Engineer: The target is an NAD(P)-binding domain-containing protein from Carnobacterium: MRIGIIGATGRAGSRIVAEALVRGYLVVPLVRNAHKLKEQNWEVVEKDLFDLSYTDLAGLDVVVDAFKPSQGREELHQKSIEHLITLLEGHNKPRLIIVGGSGSLIVDRQTGIRLSETEDFPHSSKPTAYHMGKSLELLLAAKELNWIYISPSKHFIPDGIRIGSYQLGTDFLLTNHLGQSEISYADYAIALVDEIENRAFENRRINCCSK

The starting antibody Fv, with heavy (H:) and light (L:) chains each numbered sequentially, is: VH: EVQLVQSGAEVKKPGASVKVSCKASGYTFTDYSIYWVRQAPGQGLEWIGEIDPRTGRTNFNEKFKSRATLTVDTSTSTAYLELSSLRSEDTAVYYCARGSVLIYWGQGTLVTVSS VL: DIQMTQSPSSLSASVGDRVTITCKASQNVYSWLAWFQQKPGKAPKGLIYSASRLASGVPSRFSGSGSGTDFTLTISSLQPEDFATYYCQQYMSLPLTFGQGTKVEIK

Predicted structure:
Amino acid sequence: MRIGIIGATGRAGSRIVAEALVRGYLVVPLVRNAHKLKEQNWEVVEKDLFDLSYTDLAGLDVVVDAFKPSQGREELHQKSIEHLITLLEGHNKPRLIIVGGSGSLIVDRQTGIRLSETEDFPHSSKPTAYHMGKSLELLLAAKELNWIYISPSKHFIPDGIRIGSYQLGTDFLLTNHLGQSEISYADYAIALVDEIENRAFENRRINCCSK
Amino acid sequence: EVQLVQSGAEVKKPGASVKVSCKASGYTFTDYSIYWVRQAPGQGLEWIGEIDPRTGRTNFNEKFKSRATLTVDTSTSTAYLELSSLRSEDTAVYYCARGSVLIYWGQGTLVTVSS
Amino acid sequence: DIQMTQSPSSLSASVGDRVTITCKASQNVYSWLAWFQQKPGKAPKGLIYSASRLASGVPSRFSGSGSGTDFTLTISSLQPEDFATYYCQQYMSLPLTFGQGTKVEIK
């Protein structure tokens, strides 16, 4: 299994790299700057995401998009998905897996109110939530594409402990046994790589939460 | 039945301070930020600042940052605005509101600053 | 800071009229826009949030539309209790900013 990872040196991407390597998979970093990839012989595609072509991706079984734009450039979440859809639509491989946002998860079944629409959704998160929500809409409308969009919980904890367990859902916000919607980046990475192996879902958004 | 009940009207001299209270009921106080907004007579609405009752974290409109203090008392579900170095231009009705969407408002507190 | 500009500043209308008020943001506020009603001597009352979602208990004759920078509040059939001043407000970013208001009068 050959797994390409966009944003492999980022916080989420590095945890996904670590989990894939522990399971014996070949990881191909898709990075702007290979110098951040220290102390191993990597098979690397050193290109900006927006410069990638299908030829760069054609030998991969899976591409994980863990791209994170600079602060103030949150529209690039949406634009990066537009680019990847253009590259991959009409092809059987690679399977596209998106490190998604939680803002579009539904918190009230009766009204369909999304997490990003709630009264206390953080102001600093609003542009990201909007553009990542639009990315999901683009994926839902795409044809001849094999994709999964994996939303984290409301609280996505970069330095959280790797516990090794999680629960799965689809479009509705999950809470753990303590009533909290949270997951560590490490456990999120486990859920993502498990989906690479299990292929339990097809062309949809799923989400994960601790416990 | 969300309610925000504010303290009564105040008359102050220039240079004094005022402290307005906002007692919340009908919901879990620590789940929502409290926003403070004022309205001078015959004028529009102006945001002063916000406080997160869970953490005490505040954000202020730069216009008020040097003179405004926001606090909460979670044991009584009460938020406070203190505005110091009052000027006649600070004469206004001061409102508290719940959450960033500002759907639930207190009844307002008239603060009059006159010599 | 994001400036919010309402049009018109005032209007006269009769009971039963369709009333339209517009709000323009100086920067993209996406859908984080709210509308308020205020009567003299009273606190503002929330009508619309997320540009188009009706607040609880608000009559269905009120509706909101728009996204980005251009937004509209519509009252489909004006009622006697609807004569008030209406404000838009963005809550995309701090500082929270309000439109200057639109006074709806009977005439």

Analyst: Every structure and effect on binding here comes from computation, not experiment.

Engineer: The first step combines L:Y30L, L:R53K and L:Y91E. What do the original residues touch?

Analyst: On the target, L:Tyr30 lies against Pro127, Tyr130 and His131, L:Arg53 salt-bridges Glu117, and the L:Tyr91 backbone hydrogen-bonds to His123 and Lys126. The variant is predicted to bind far more weakly. It has no reliable pose, and no single replacement can be blamed.

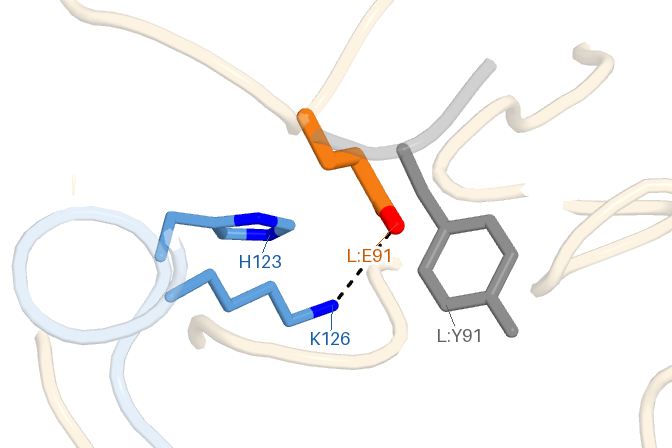
L:Y91E beside target His123 and Lys126, with the old side chain gray, the new one orange and target residues blue. Each close-up shows one of several predicted models, with close polar atoms joined by dashes; a bond that most other predictions lack is treated as absent in the text.

Engineer: What about H:G99R, where glycine only grazes target Glu119 and Asp120?

Analyst: It is predicted to be severely damaging. The arginine salt-bridges Glu119 but sits near the target's positive Lys126, while H:Tyr32, H:Ser33 and H:Tyr35 lose contacts. Its bulk and charge probably shift the heavy chain.

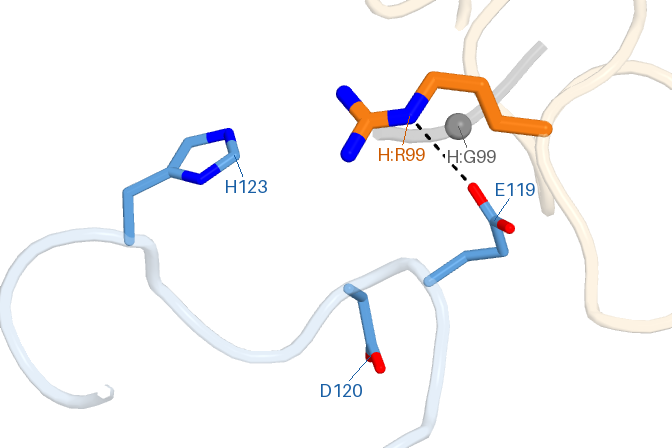
H:G99R with target Glu119, Asp120 and His123.

Engineer: Next come H:R98F, H:G99A and L:R53I. The arginines pair with target Glu119 and Glu117, respectively, and the glycine makes little contact.

Analyst: Predicted binding is much weaker, with no dependable pose. Hydrophobic side chains cannot form those salt bridges, a plausible cause.

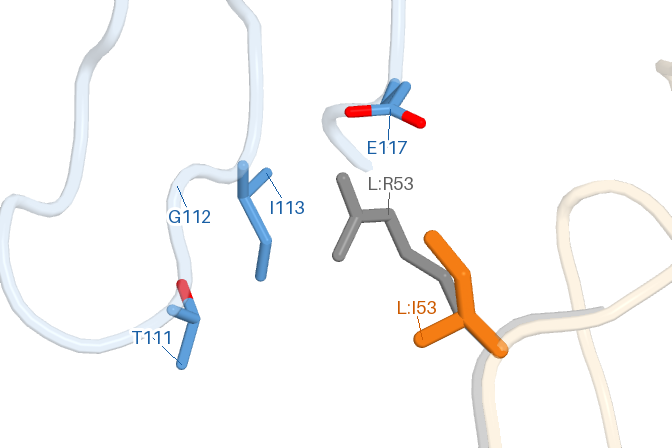
L:R53I laid onto the parent's pose, with target Thr111, Gly112, Ile113 and Glu117.

Engineer: And L:Y30N, L:S50T and L:L94G? The tyrosine covers target Pro127, Tyr130 and His131, the serine brushes Glu117, and the leucine meets His123.

Analyst: Together they are predicted to be highly damaging, leaving the pose uncertain. Shrinking two side chains may remove too much packing surface.

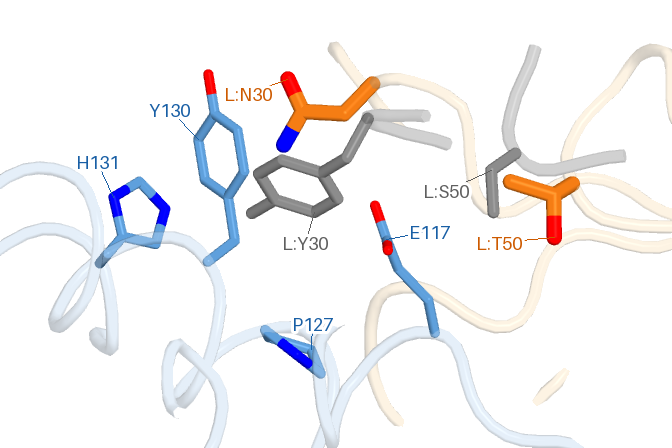
L:Y30N and L:S50T with target Glu117, Pro127, Tyr130 and His131.

Engineer: What does L:Y30P do alone? That tyrosine also hydrogen-bonds to target His131.

Analyst: The variant is predicted to bind far more weakly and finds no clear placement. Proline lacks the aromatic ring and hydroxyl that seem to suit this target helix, and may distort the loop.

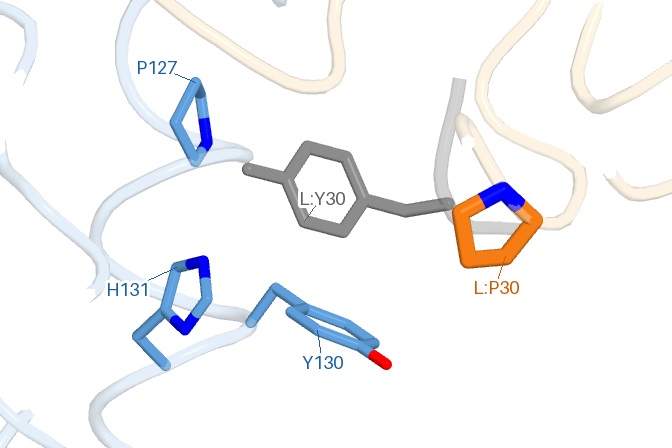
L:Y30P with target Pro127, Tyr130 and His131.

Engineer: How about H:R98K, at the salt bridge to target Glu119?

Analyst: It is predicted to be very damaging, and no convincing complex emerges. Lysine keeps the charge, so arginine's reach and flat, multi-donor guanidinium group probably matter.

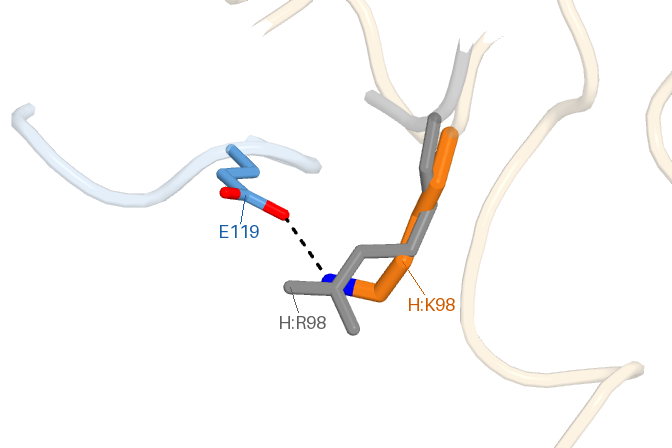
H:R98K with target Glu119.

Engineer: Now L:R53Q. Besides pairing with target Glu117, this arginine rests on Ile113, hydrogen-bonds to the Thr111 backbone and lies near Arg114.

Analyst: Much weaker binding is predicted, without a settled pose. The arginine's several contacts apparently outweigh any repulsion from Arg114, and the shorter, neutral glutamine cannot supply them all.

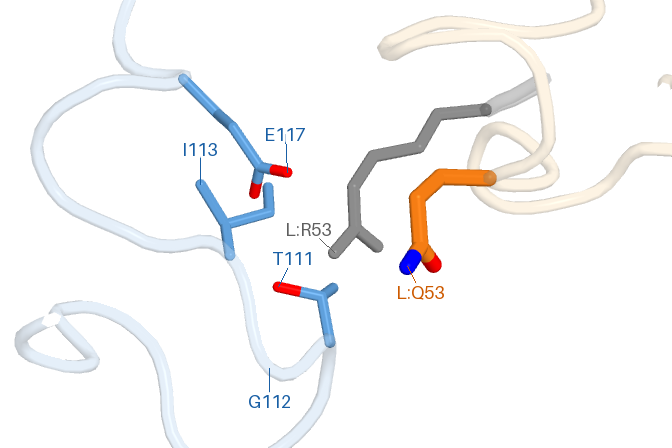
L:R53Q with target Thr111, Gly112, Ile113 and Glu117.

Engineer: Take H:Y32S, L:Y30F and L:W32Y. H:Tyr32 touches target Glu119, L:Tyr30 bonds to His131, and L:Trp32 bonds to the Ser116 backbone while lying against Lys126 and Tyr130.

Analyst: The set is predicted to be severely damaging, with no trustworthy pose. Both light-chain positions stay aromatic, but losing the hydroxyl and the indole NH may cost their hydrogen bonds.

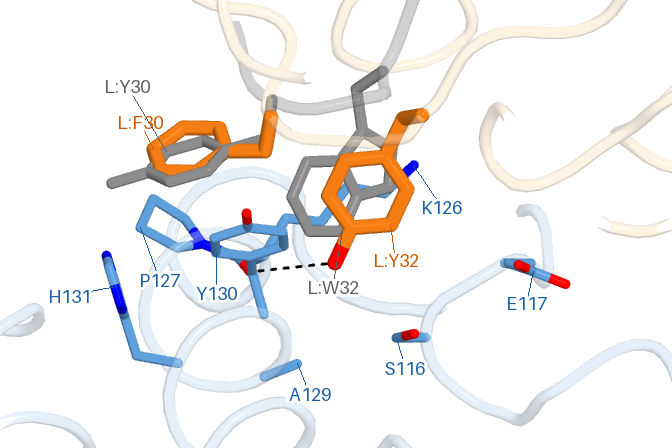
L:W32Y and L:Y30F with target Ser116, Lys126, Tyr130, His131 and their neighbors.

Engineer: What of H:Y35F, L:R53E and L:L94F? H:Tyr35 hydrogen-bonds to target His123, L:Leu94 leans on it, and L:Arg53 pairs with Glu117.

Analyst: This variant is predicted to bind far more weakly, its placement unresolved. Putting an acid opposite Glu117 is a likely contributor, though the replacements around His123 may add to it.

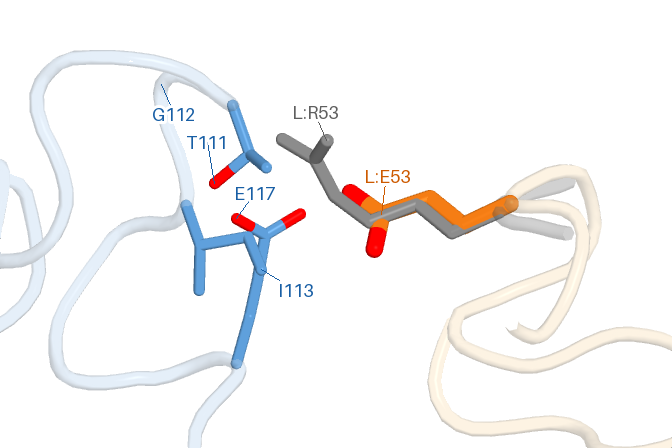
L:R53E laid onto the parent's pose, with target Thr111, Gly112, Ile113 and Glu117.

Engineer: And L:Y91I, where the backbone bonds to target His123 and Lys126?

Analyst: The predicted damage is large, and no firm pose results. Backbone contacts alone don't explain that; perhaps isoleucine's branching near the main chain disturbs the loop.

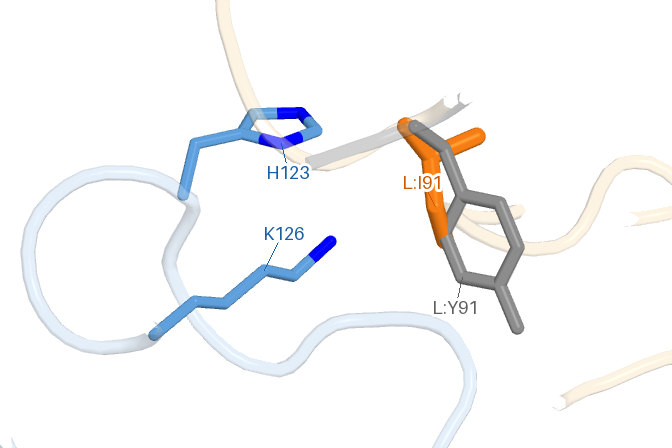
L:Y91I laid onto the parent's pose, with target His123 and Lys126.

Engineer: Next is H:V101M. The valine sits against target Glu119.

Analyst: It is predicted to bind more tightly and becomes the parent sequence. Methionine keeps that contact and L:Trp32 gains packing against target Ser116, although H:Ser33 loses its bond to Asp120 and L:Arg53 packs less. A flexible side chain may fit better, but the contacts don't clearly explain the gain.

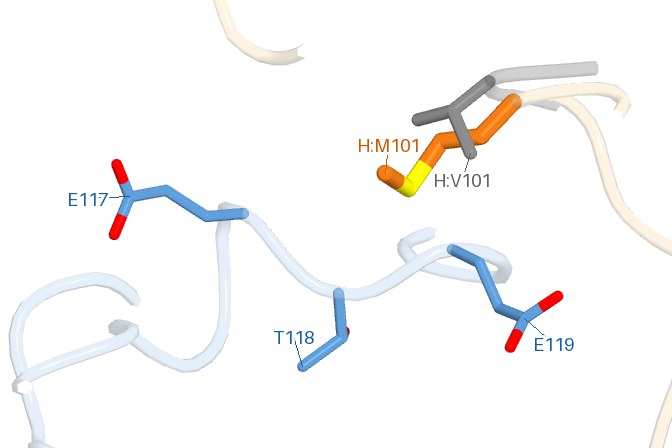
H:V101M with target Glu117, Thr118 and Glu119.

Engineer: On that parent, what do L:Y30F, L:W32Y and L:R53N do? The originals engage target His131, Ser116 and Glu117, respectively.

Analyst: They are predicted to be strongly damaging, with no credible pose. Two hydrogen bonds and a salt bridge are at risk together, so their shares are unclear.

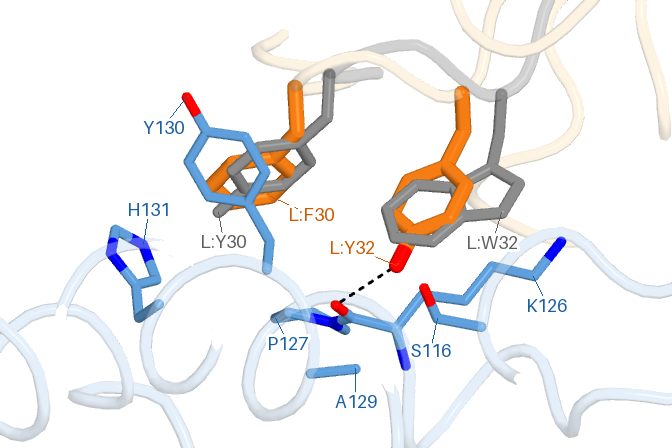
L:W32Y and L:Y30F with target Ser116, Lys126, Tyr130, His131 and nearby residues.

Engineer: And L:L94R, where leucine contacts target His123?

Analyst: Weaker binding is predicted. Arginine still lies against His123, and L:Arg53 adds a bond to the target's Gly112 backbone, so the contacts leave the decline unexplained.

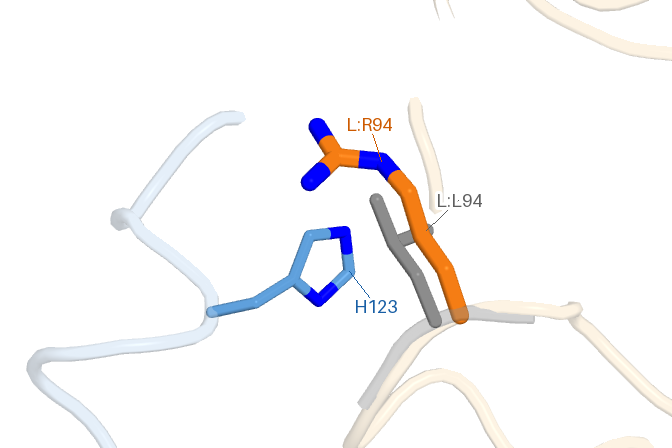
L:L94R with target His123.

Engineer: Consider H:S33Y, L:Y30F and L:S93T. H:Ser33 now has no steady contact, L:Tyr30 touches target Tyr130 and bonds to His131, and L:Ser93 skims His123.

Analyst: The variant is predicted to bind much more weakly and lacks a reliable pose. The missing hydroxyl at L:30 is again suspect, though added bulk at H:33 could also be responsible.

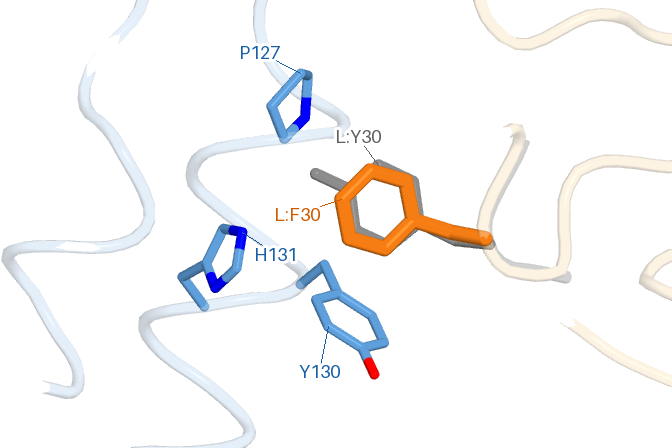
L:Y30F laid onto the parent's pose, with target Pro127, Tyr130 and His131.

Engineer: What about H:Y32T, L:S31Y and L:L94R? H:Tyr32 meets target Glu119, L:Ser31 has no lasting contact, and L:Leu94 touches His123.

Analyst: The combination is predicted to be advantageous, and all three carry forward. L:Tyr31 lies against target Arg114, Glu117 and Tyr130 and hydrogen-bonds to Ser116, while L:Ser50 gains a bond to Glu117. H:Thr32 and L:Arg94 keep their predecessors' contacts. The tyrosine plausibly helps by covering unused surface, but its effect is not isolated.

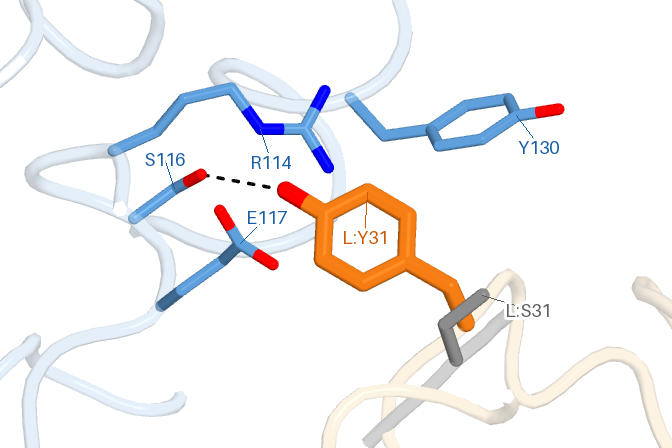
L:S31Y with target Arg114, Ser116, Glu117 and Tyr130.

Engineer: Now L:Y31F, L:W32F and L:Y91H. The first two residues hydrogen-bond to target Ser116, and the third holds His123 and Lys126 through its backbone.

Analyst: Far weaker binding is predicted. L:His91 keeps the backbone bonds, but both bonds to Ser116 vanish, L:Phe31 loses Glu117, and L:Phe32 touches only Lys126. This suggests the site needs large rings bearing polar groups.

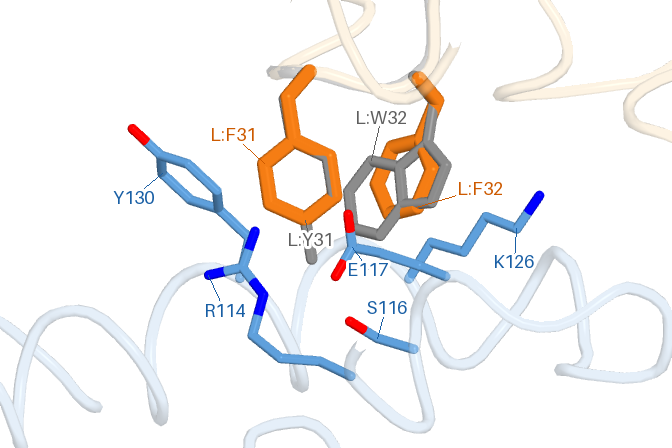
L:Y31F and L:W32F with target Arg114, Ser116, Glu117, Lys126 and Tyr130.

Engineer: And H:R54K, H:I103L and L:Y91D? Neither heavy-chain residue has a steady contact, and L:Tyr91 has its backbone bonds to target His123 and Lys126.

Analyst: This variant is predicted to bind more tightly and becomes the parent sequence. L:Asp91 keeps those bonds, adds another to His123 and salt-bridges Lys126. H:Lys54 stays clear of the target and H:Leu103 grazes Glu119, while H:Ser100 gains bonds to Asp120 and H:Met101 reaches Thr118. A short acid seems to suit the lysine and histidine, though the three replacements share the credit.

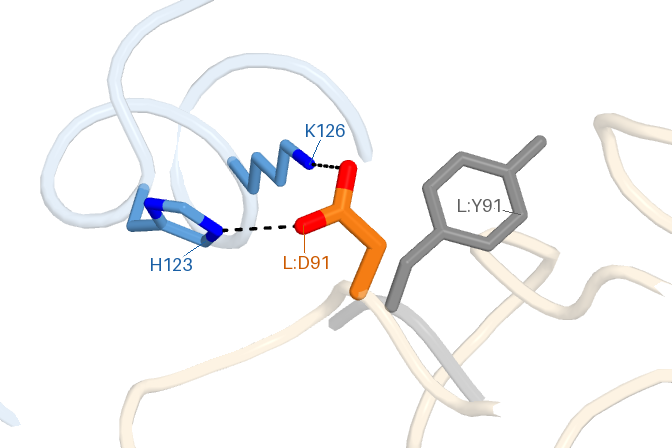
L:Y91D with target His123 and Lys126.

Engineer: Which design is best overall?

Analyst: That one, carrying H:Y32T, H:R54K, H:V101M, H:I103L, L:S31Y, L:Y91D and L:L94R. It is predicted to bind far more tightly than the start, with a confidently modelled interface: VH: EVQLVQSGAEVKKPGASVKVSCKASGYTFTDTSIYWVRQAPGQGLEWIGEIDPKTGRTNFNEKFKSRATLTVDTSTSTAYLELSSLRSEDTAVYYCARGSMLLYWGQGTLVTVSS VL: DIQMTQSPSSLSASVGDRVTITCKASQNVYYWLAWFQQKPGKAPKGLIYSASRLASGVPSRFSGSGSGTDFTLTISSLQPEDFATYYCQQDMSRPLTFGQGTKVEIK

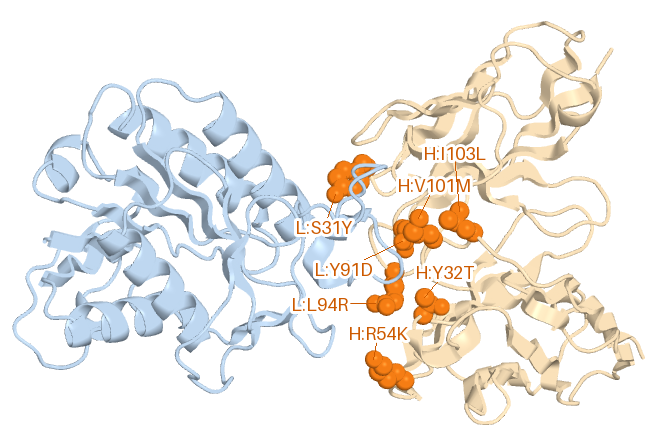
The final complex, with the target pale blue, the binder pale orange and side chains that differ from the start as orange spheres.

Engineer: So what does this target want from a binder?

Analyst: The predictions favor arginines at H:98 and L:53, facing target Glu119 and Glu117. They favor hydrogen-bonding aromatics, L:Tyr30, L:Tyr31 and L:Trp32, across target Ser116, Tyr130 and His131. The target's loop from Thr118 to Asp120 is served by a flexible H:Met101 and small, polar H:Ser33 and H:Ser100, with glycine kept at H:99. Aspartate at L:91 complements target His123 and Lys126, though its support, like that for L:Tyr31, comes from combined replacements.

The predictions disfavor replacing either key arginine, even with lysine at H:98, and placing arginine at H:99, proline at L:30 or isoleucine at L:91. Combinations that strip polar groups from the light-chain aromatics also fare badly. L:Arg94 is no proven asset, since on its own it is predicted to be damaging.